Designing a minibinder against a DUF3601 domain-containing protein

The target is a DUF3601 domain-containing protein from Bacillales.

Target sequence, possibly one domain of the protein: MHEQVVNRQPITHIEQKIGAIEKHTEQYKTDMMLYRDRIDIDGDSYPIAEVFDISYRYKENEVGFLYLHTSHGVRSYYITENPESFISSFREVEQK

Starting binder sequence: MEEFVELRIEKLEKLAKKIPDKKVSKIFEIFKKNAYMDNMEEFVDEYIGVEEVFKRKLKELNQ

Predicted starting complex, target first:
Amino acid sequence: MHEQVVNRQPITHIEQKIGAIEKHTEQYKTDMMLYRDRIDIDGDSYPIAEVFDISYRYKENEVGFLYLHTSHGVRSYYITENPESFISSFREVEQK
Amino acid sequence: MEEFVELRIEKLEKLAKKIPDKKVSKIFEIFKKNAYMDNMEEFVDEYIGVEEVFKRKLKELNQ
Repeated sequence: MHEQVVNRQPITHIEQKIGAIEKHTEQYKTDMMLYRDRIDIDGDSYPIAEVFDISYRYKENEVGFLYLHTSHGVRSYYITENPESFISSFREVEQK
Repeated sequence: MEEFVELRIEKLEKLAKKIPDKKVSKIFEIFKKNAYMDNMEEFVDEYIGVEEVFKRKLKELNQ
């Protein structure tokens, strides 16, 4: 029924709220899901053929960035976990 | 004419010319097509992402 997930990448969402007396930072995570034919994240779906590359900036103990380079432009995401495993899986799936 | 955007396009074009890769060419053309968007934060974000691809590809070529 549903295809098997090839790999997952946690995506961190960071929201700043300004309260009456202080700033608040709220964080939560969703999963970027890699399937053999697509990447799904936050209700969006990107066919593999429309994703030309994935790049990132990441250091341990820091919030990093992951970039999907799609036929509709760049989509950027915050990450707090190393994406190398996810990107390696993407490159294997991308090989037609 | 927005000089900030133009300088960033020129920088990426110089990098892209050094990389014989169809995906790099496509990424650059899409970036250029979308470059004059209303949201400068989005432009800067896209620029950073594209620059990371081009720098990585250049490092791979120099191996």

Every structure described here, and every rise, fall or lack of change in binding, is a computational estimate rather than a measurement.

1. Problem: The starting design is the first reference, meaning the best design so far. What does glutamine in place of its Arg56, on helix 3, do? Solution: Computed binding goes down sharply. Arg56 forms a salt bridge with the target's Asp53, though it also lies near the target's positively charged Arg91. With neutral glutamine, the binder cannot be placed reliably on the target, suggesting that the salt bridge outweighs any repulsion. Arg56 stays.

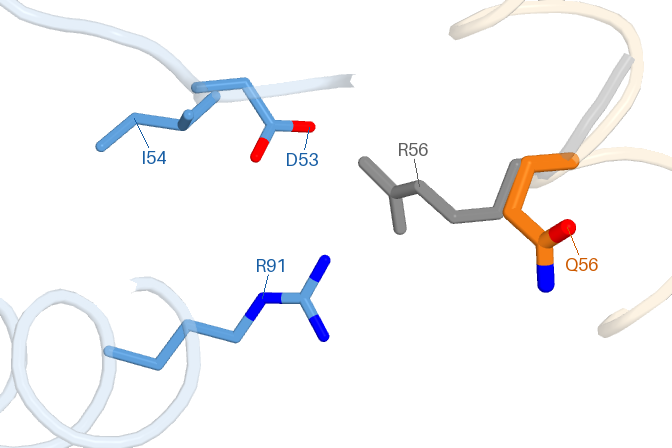
Glutamine (orange) in place of the binder's Arg56 (gray), with target residues Asp53, Ile54 and Arg91 in blue. Here and below, any dashes link polar atoms that lie close in one sampled model; the text counts only contacts that most of the models share.

2. Problem: How does the binder fare with tyrosine in place of Ile27, on helix 2? Solution: The substitution is predicted to be very harmful. Ile27 rests against the rings of the target's Phe52 and His69, whereas the variant has no dependable bound arrangement. A space that suits a compact hydrocarbon side chain may be unable to take a long aromatic one with a polar tip. The reference is unchanged.

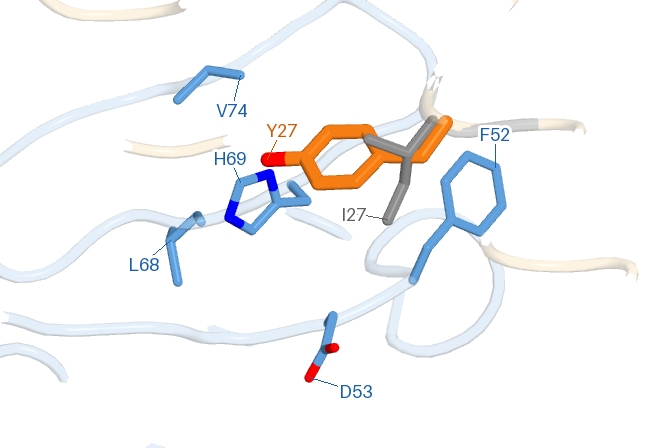
Tyrosine in place of Ile27, laid onto the earlier design's pose, with target residues including Phe52 and His69.

3. Problem: What follows from aspartate in place of the binder's Glu52, on helix 3? Solution: Computed binding goes up greatly. Glutamate both lies against the target's Arg57 and forms a salt bridge with it; aspartate, one carbon shorter, keeps just the bridge. Elsewhere, the binder's Asp45 gains a hydrogen bond to the target's Tyr67, while the backbone of the binder's Gly49 loses its hydrogen bonds to the target's Ser55 and His69. The shorter acid may let helix 3 settle more favorably. This variant becomes the reference.

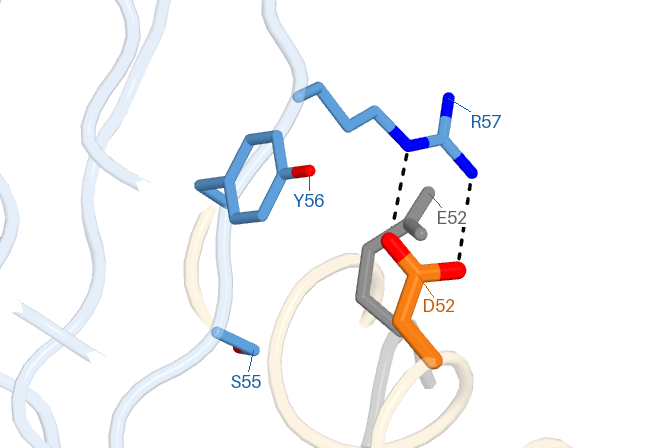
Aspartate in place of Glu52, with the target's Ser55, Tyr56 and Arg57.

4. Problem: What is the effect of leucine in place of the binder's Ile48, on helix 3? Solution: It is predicted to be very harmful. Both isomers touch the target's Arg57, but in the variant the binder's Ile30 loses contact with the target's Phe52. Moving the side chain's branch point may disturb the fit some distance away, although the contacts hardly explain so large a loss. Ile48 is retained.

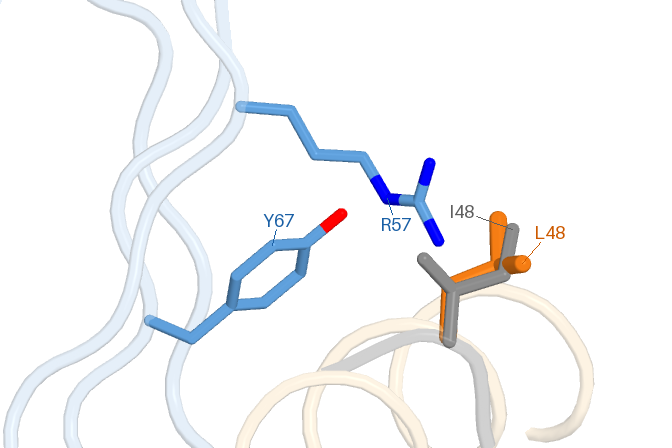
Leucine in place of Ile48, with the target's Arg57 and Tyr67.

5. Problem: How does histidine in place of the binder's Asp45, on helix 3, compare with the reference? Solution: It is predicted to be harmless, with about the same result. Aspartate touches the target's Tyr67 and hydrogen bonds to both it and Ser76. Histidine keeps the Tyr67 interactions and trades the Ser76 bond for contact with the target's Phe65. Added ring packing plausibly offsets the missing polar bond. The reference keeps Asp45.

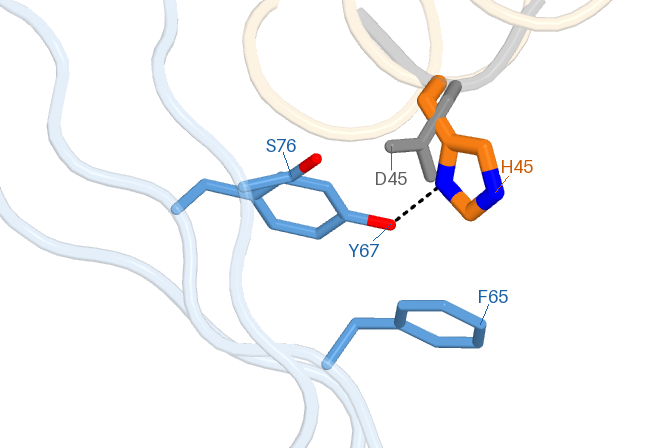
Histidine in place of Asp45, with the target's Phe65, Tyr67 and Ser76.

6. Problem: What happens with tryptophan in place of the binder's Glu46, on helix 3? Solution: Computed binding drops steeply. Glu46 leans on the target's Val74, and with tryptophan no convincing complex emerges. Valine is a reasonable partner for a hydrophobic group, so the likelier difficulty is the bulk of the rigid double ring. The variant is set aside.

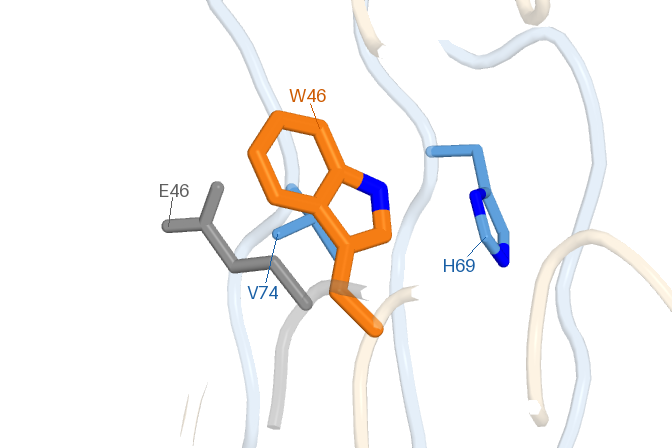
Tryptophan in place of Glu46, with the target's His69 and Val74.

7. Problem: What does isoleucine in place of the binder's Val53, on helix 3, bring? Solution: This substitution is predicted to do great harm. Valine sits against the target's Asp53 and His69, and with isoleucine the binder's placement becomes uncertain. Both side chains are hydrophobic and branch near the backbone, so the result suggests too little room for even one more carbon. Val53 remains.

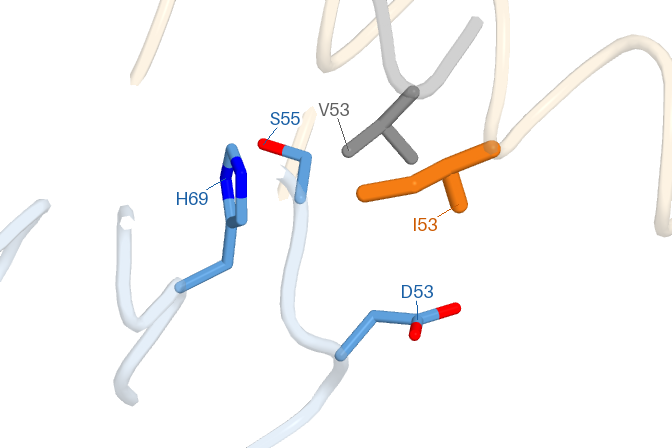
Isoleucine in place of Val53, with the target's Asp53, Ser55 and His69.

8. Problem: How does the binder respond to leucine in place of Ile27, on helix 2? Solution: Computed binding goes far down. Isoleucine meets the target's Phe52 and His69, but leucine, like tyrosine earlier, leaves no trustworthy model of the complex. Since leucine matches isoleucine in size, shape probably matters here as well as volume. The reference keeps Ile27.

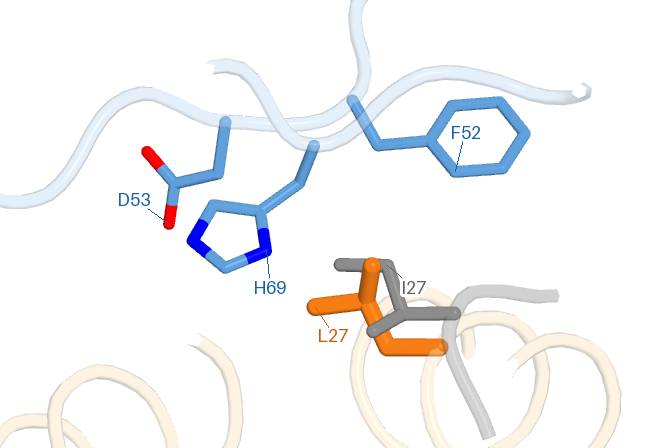
Leucine in place of Ile27, with the target's Phe52, Asp53 and His69.

9. Problem: What comes of histidine in place of the binder's Arg56, on helix 3? Solution: It is predicted to be very harmful. The binder shifts, and histidine touches the target's Arg57 instead of pairing with its Asp53. The binder's Lys23 leaves the target's Phe52 and Glu94 to take over that salt bridge, coming near the target's like-charged Arg91. The binder's Asp45 also loses its hydrogen bond to the target's Tyr67. Together with the glutamine variant, this suggests that a long, positive side chain at position 56 holds the interface in register. Arg56 stays.

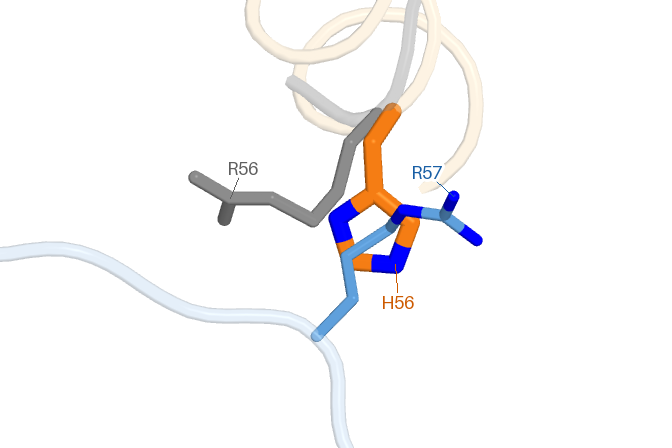
Histidine in place of Arg56, with the old binder laid onto the new pose and the target's Arg57 drawn.

10. Problem: What is the result of glutamine in place of the binder's Asn34, on helix 2? Solution: Computed binding falls a long way. Asparagine only grazes the target's loop residues His72 and Gly73; glutamine brushes these and the target's Val74 too. Meanwhile, the binder's Asp45 loses its hydrogen bonds to the target's Tyr67 and Ser76. The longer amide may nudge the binder enough to spoil contacts on the neighboring helix. Asn34 is kept.

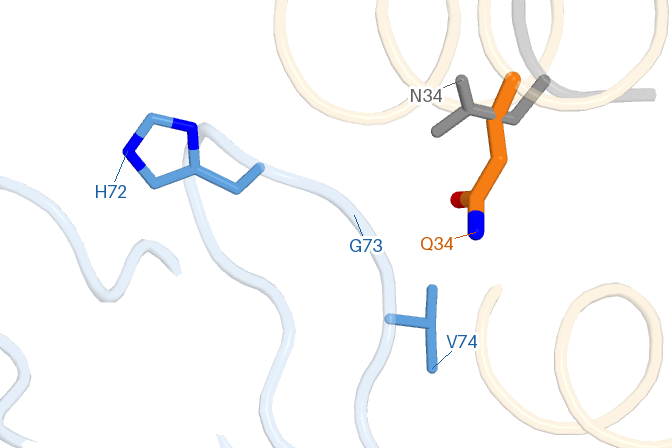
Glutamine in place of Asn34, with the target's His72, Gly73 and Val74.

11. Problem: How does a variant with serine in place of the binder's Ile30, on helix 2, perform? Solution: Computed binding stays about level. Isoleucine contacts the target's Phe52 and Ser71. Serine gives up Phe52, still touches Ser71, and hydrogen bonds to the target's backbone at Thr70, Ser71 and Gly73. The binder's Asn34 gains a hydrogen bond to the backbone of the target's His72, while the binder's Val53 loses contact with the target's Asp53. New polar bonds seem to balance lost packing. Serine is not carried forward.

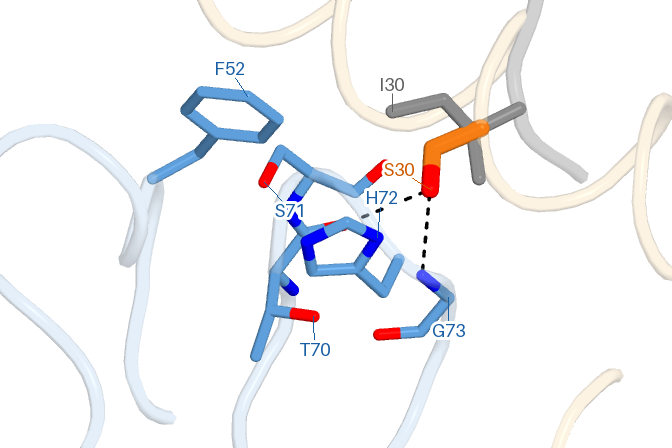
Serine in place of Ile30, with the target's Phe52 and Thr70 through Gly73.

12. Problem: What do two substitutions on the binder's helix 3, asparagine in place of Gly49 and glutamate in place of Asp52, do together? Solution: The pair is predicted to be very harmful. In the reference, Gly49 skims the target's Ser55, Tyr67 and His69, and Asp52 pairs with the target's Arg57; the variant finds no reliable seat. Glutamate undoes an earlier gain, but the starting design has a defined interface with it. Only Asn49 separates this variant from that design, suggesting that asparagine crowds the target where glycine fits. Neither substitution is adopted.

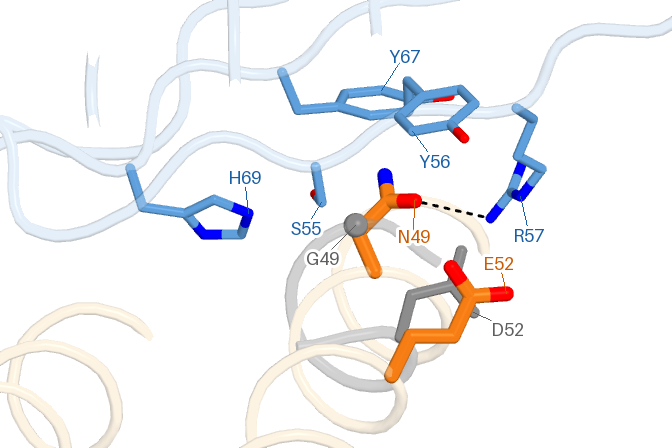
Asparagine in place of Gly49 and glutamate in place of Asp52, with target residues including Ser55, Arg57, Tyr67 and His69.

13. Problem: What does asparagine in place of the binder's Glu46, on helix 3, do? Solution: It is predicted to be helpful. Both residues lie against the target's Val74, so the contacts do not explain the gain. A shorter, uncharged side chain may be easier to accommodate beside a hydrophobic valine. The variant, carrying Asn46 and Asp52, becomes the reference.

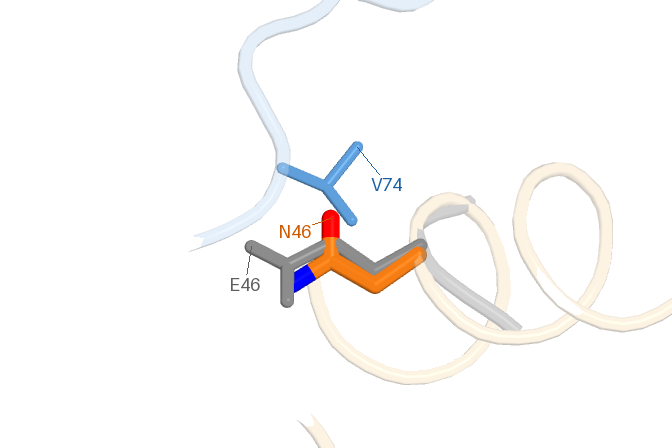
Asparagine in place of Glu46, with the target's Val74.

14. Problem: With Asn46 now present, how does isoleucine in place of the binder's Val53 fare? Solution: Computed binding again goes down sharply. Valine's contacts with the target's Asp53 and His69 give way to a complex too uncertain to interpret. The same outcome in two backgrounds supports the idea of a tight space at this point on helix 3. Val53 stays.

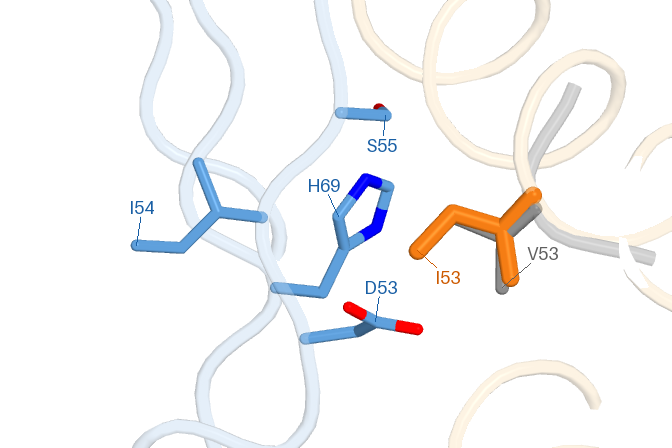
Isoleucine in place of Val53, with the target's Asp53, Ile54, Ser55 and His69.

15. Problem: What follows from glutamine in place of the binder's Ile48, on helix 3? Solution: The substitution is predicted to be harmful. Glutamine still touches the target's Arg57, so no lost contact accounts for the decline. Because hydrophobic leucine also fares poorly here, polarity is unlikely to be the whole reason; isoleucine's particular shape may suit the arginine side chain. The reference is unchanged.

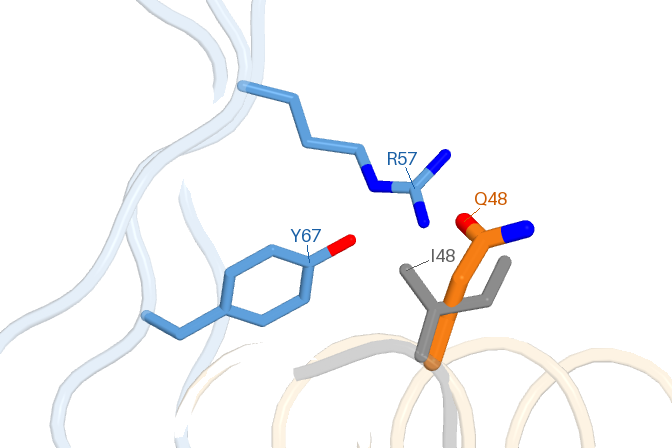
Glutamine in place of Ile48, with the target's Arg57 and Tyr67.

16. Problem: How does glutamine in place of the binder's Asn46, on helix 3, compare? Solution: Computed binding goes down. Glutamine keeps the contact with the target's Val74 and even adds a hydrogen bond to that residue's backbone, so an extra bond is no guarantee of improvement. Glutamate, glutamine and tryptophan all trail asparagine here, which points to a preference for a short side chain. Asn46 is retained.

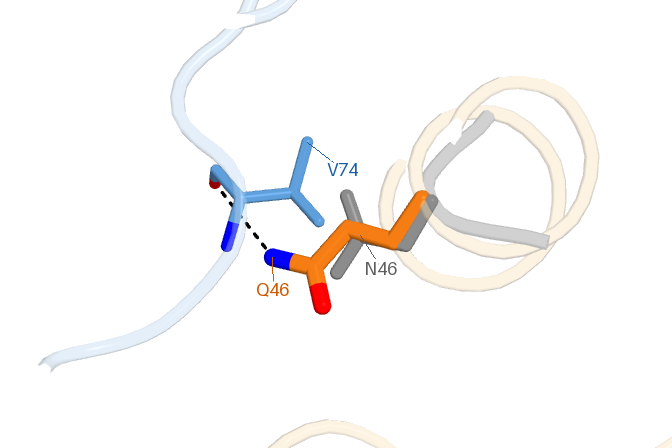
Glutamine in place of Asn46, with the target's Val74.

17. Problem: What happens with tyrosine in place of the binder's Lys23, on helix 2? Solution: It is predicted to be severely harmful. Lysine does two jobs, resting on the target's Phe52 and forming a salt bridge with the target's Glu94. Tyrosine keeps the Phe52 contact but has no positive charge to offer, and the missing bridge is the probable cost. Lys23 remains.

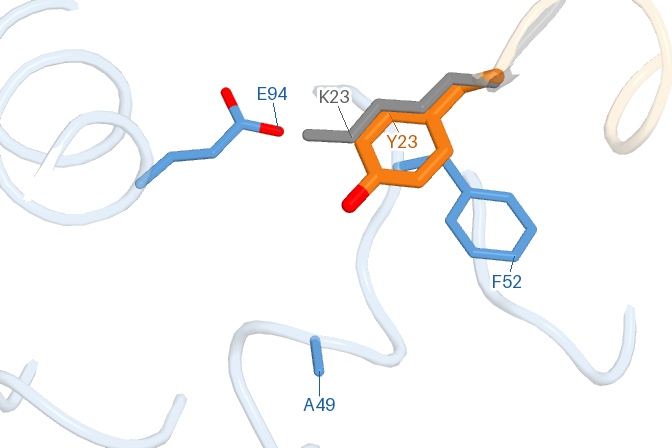
Tyrosine in place of Lys23, with the target's Ala49, Phe52 and Glu94.

18. Problem: What is the effect of methionine in place of the binder's Asp52, on helix 3? Solution: Computed binding falls steeply. The salt bridge to the target's Arg57 is replaced by packing along the target's Ser55, Tyr56 and Arg57, and the backbone of the binder's Gly49 regains its hydrogen bond to that serine. The broader contact apparently cannot make up for leaving the arginine without this acidic partner. Asp52 is kept.

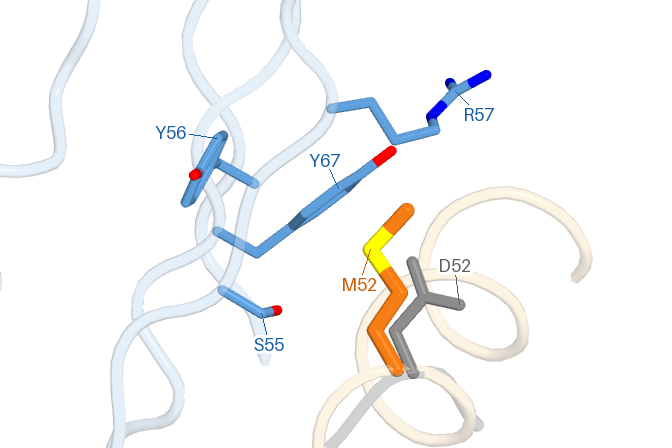
Methionine in place of Asp52, with the target's Ser55, Tyr56, Arg57 and Tyr67.

19. Problem: How does the binder fare with glutamate in place of Lys11, on helix 1, together with alanine in place of Ile30, on helix 2? Solution: The pair is predicted to be helpful. Position 11 has no lasting contact with the target before or after. Ala30 keeps the contact with the target's Ser71 and lets go of its Phe52. As with serine at position 30, the binder's Asn34 gains a hydrogen bond to the backbone of the target's His72, and the binder's Val53 parts from the target's Asp53. A small residue may let helix 2 approach the target's loop, and the charge reversal may act indirectly, but neither substitution is tested alone, so neither can take the credit. This variant becomes the reference.

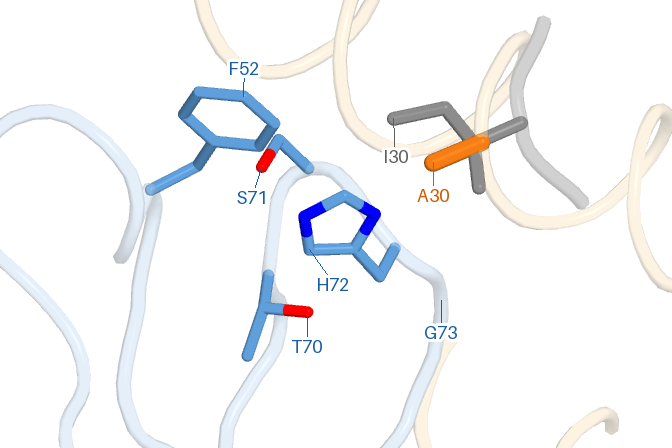
Alanine in place of Ile30, with the target's Phe52 and Thr70 through Gly73.

The best design overall carries Glu11, Ala30, Asn46 and Asp52. Its computed binding is far better than that of the starting design, and its interface is predicted with confidence.

Final binder sequence: MEEFVELRIEELEKLAKKIPDKKVSKIFEAFKKNAYMDNMEEFVDNYIGVEDVFKRKLKELNQ

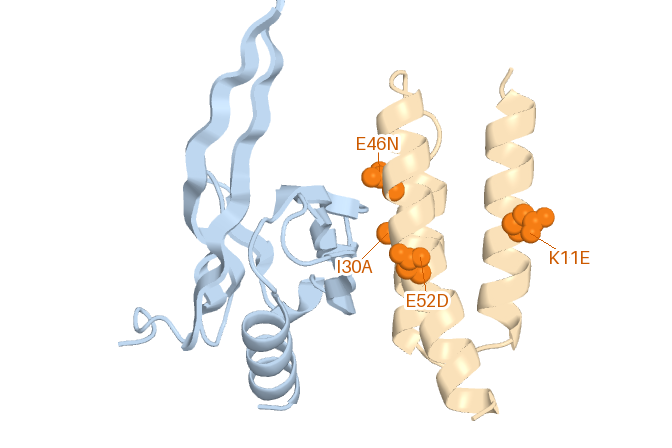
The whole final complex, with the target pale blue, the binder pale orange and the side chains that differ from the start as orange spheres.

What does this target want from a binder? The predictions favor two helices held by three salt bridges: the binder's Lys23, Asp52 and Arg56 pair with the target's Glu94, Arg57 and Asp53, respectively. Positions 23 and 56 do best with long, positive side chains, and position 52 with the shorter acid. The hydrophobic contacts appear to need exact shapes: isoleucine at 27 against the target's Phe52 and His69, valine at 53 against that same histidine, and isoleucine at 48 against the target's Arg57. The binder's Lys26 also covers the target's Phe52, though no variant tests it.

Around these, the predictions favor compact side chains on the binder: asparagine at 46 beside the target's Val74, asparagine at 34 by the backbone of its His72, and probably glycine at 49. Position 45 accepts aspartate or histidine as a partner for the target's Tyr67. Position 30 tolerates isoleucine or serine, and alanine is favored there at least in company with Glu11. The changes to avoid, by these estimates, are removing a salt-bridging charge, exchanging isoleucine for leucine at 27 or 48, and enlarging the side chains at 27, 34, 46, 49 or 53.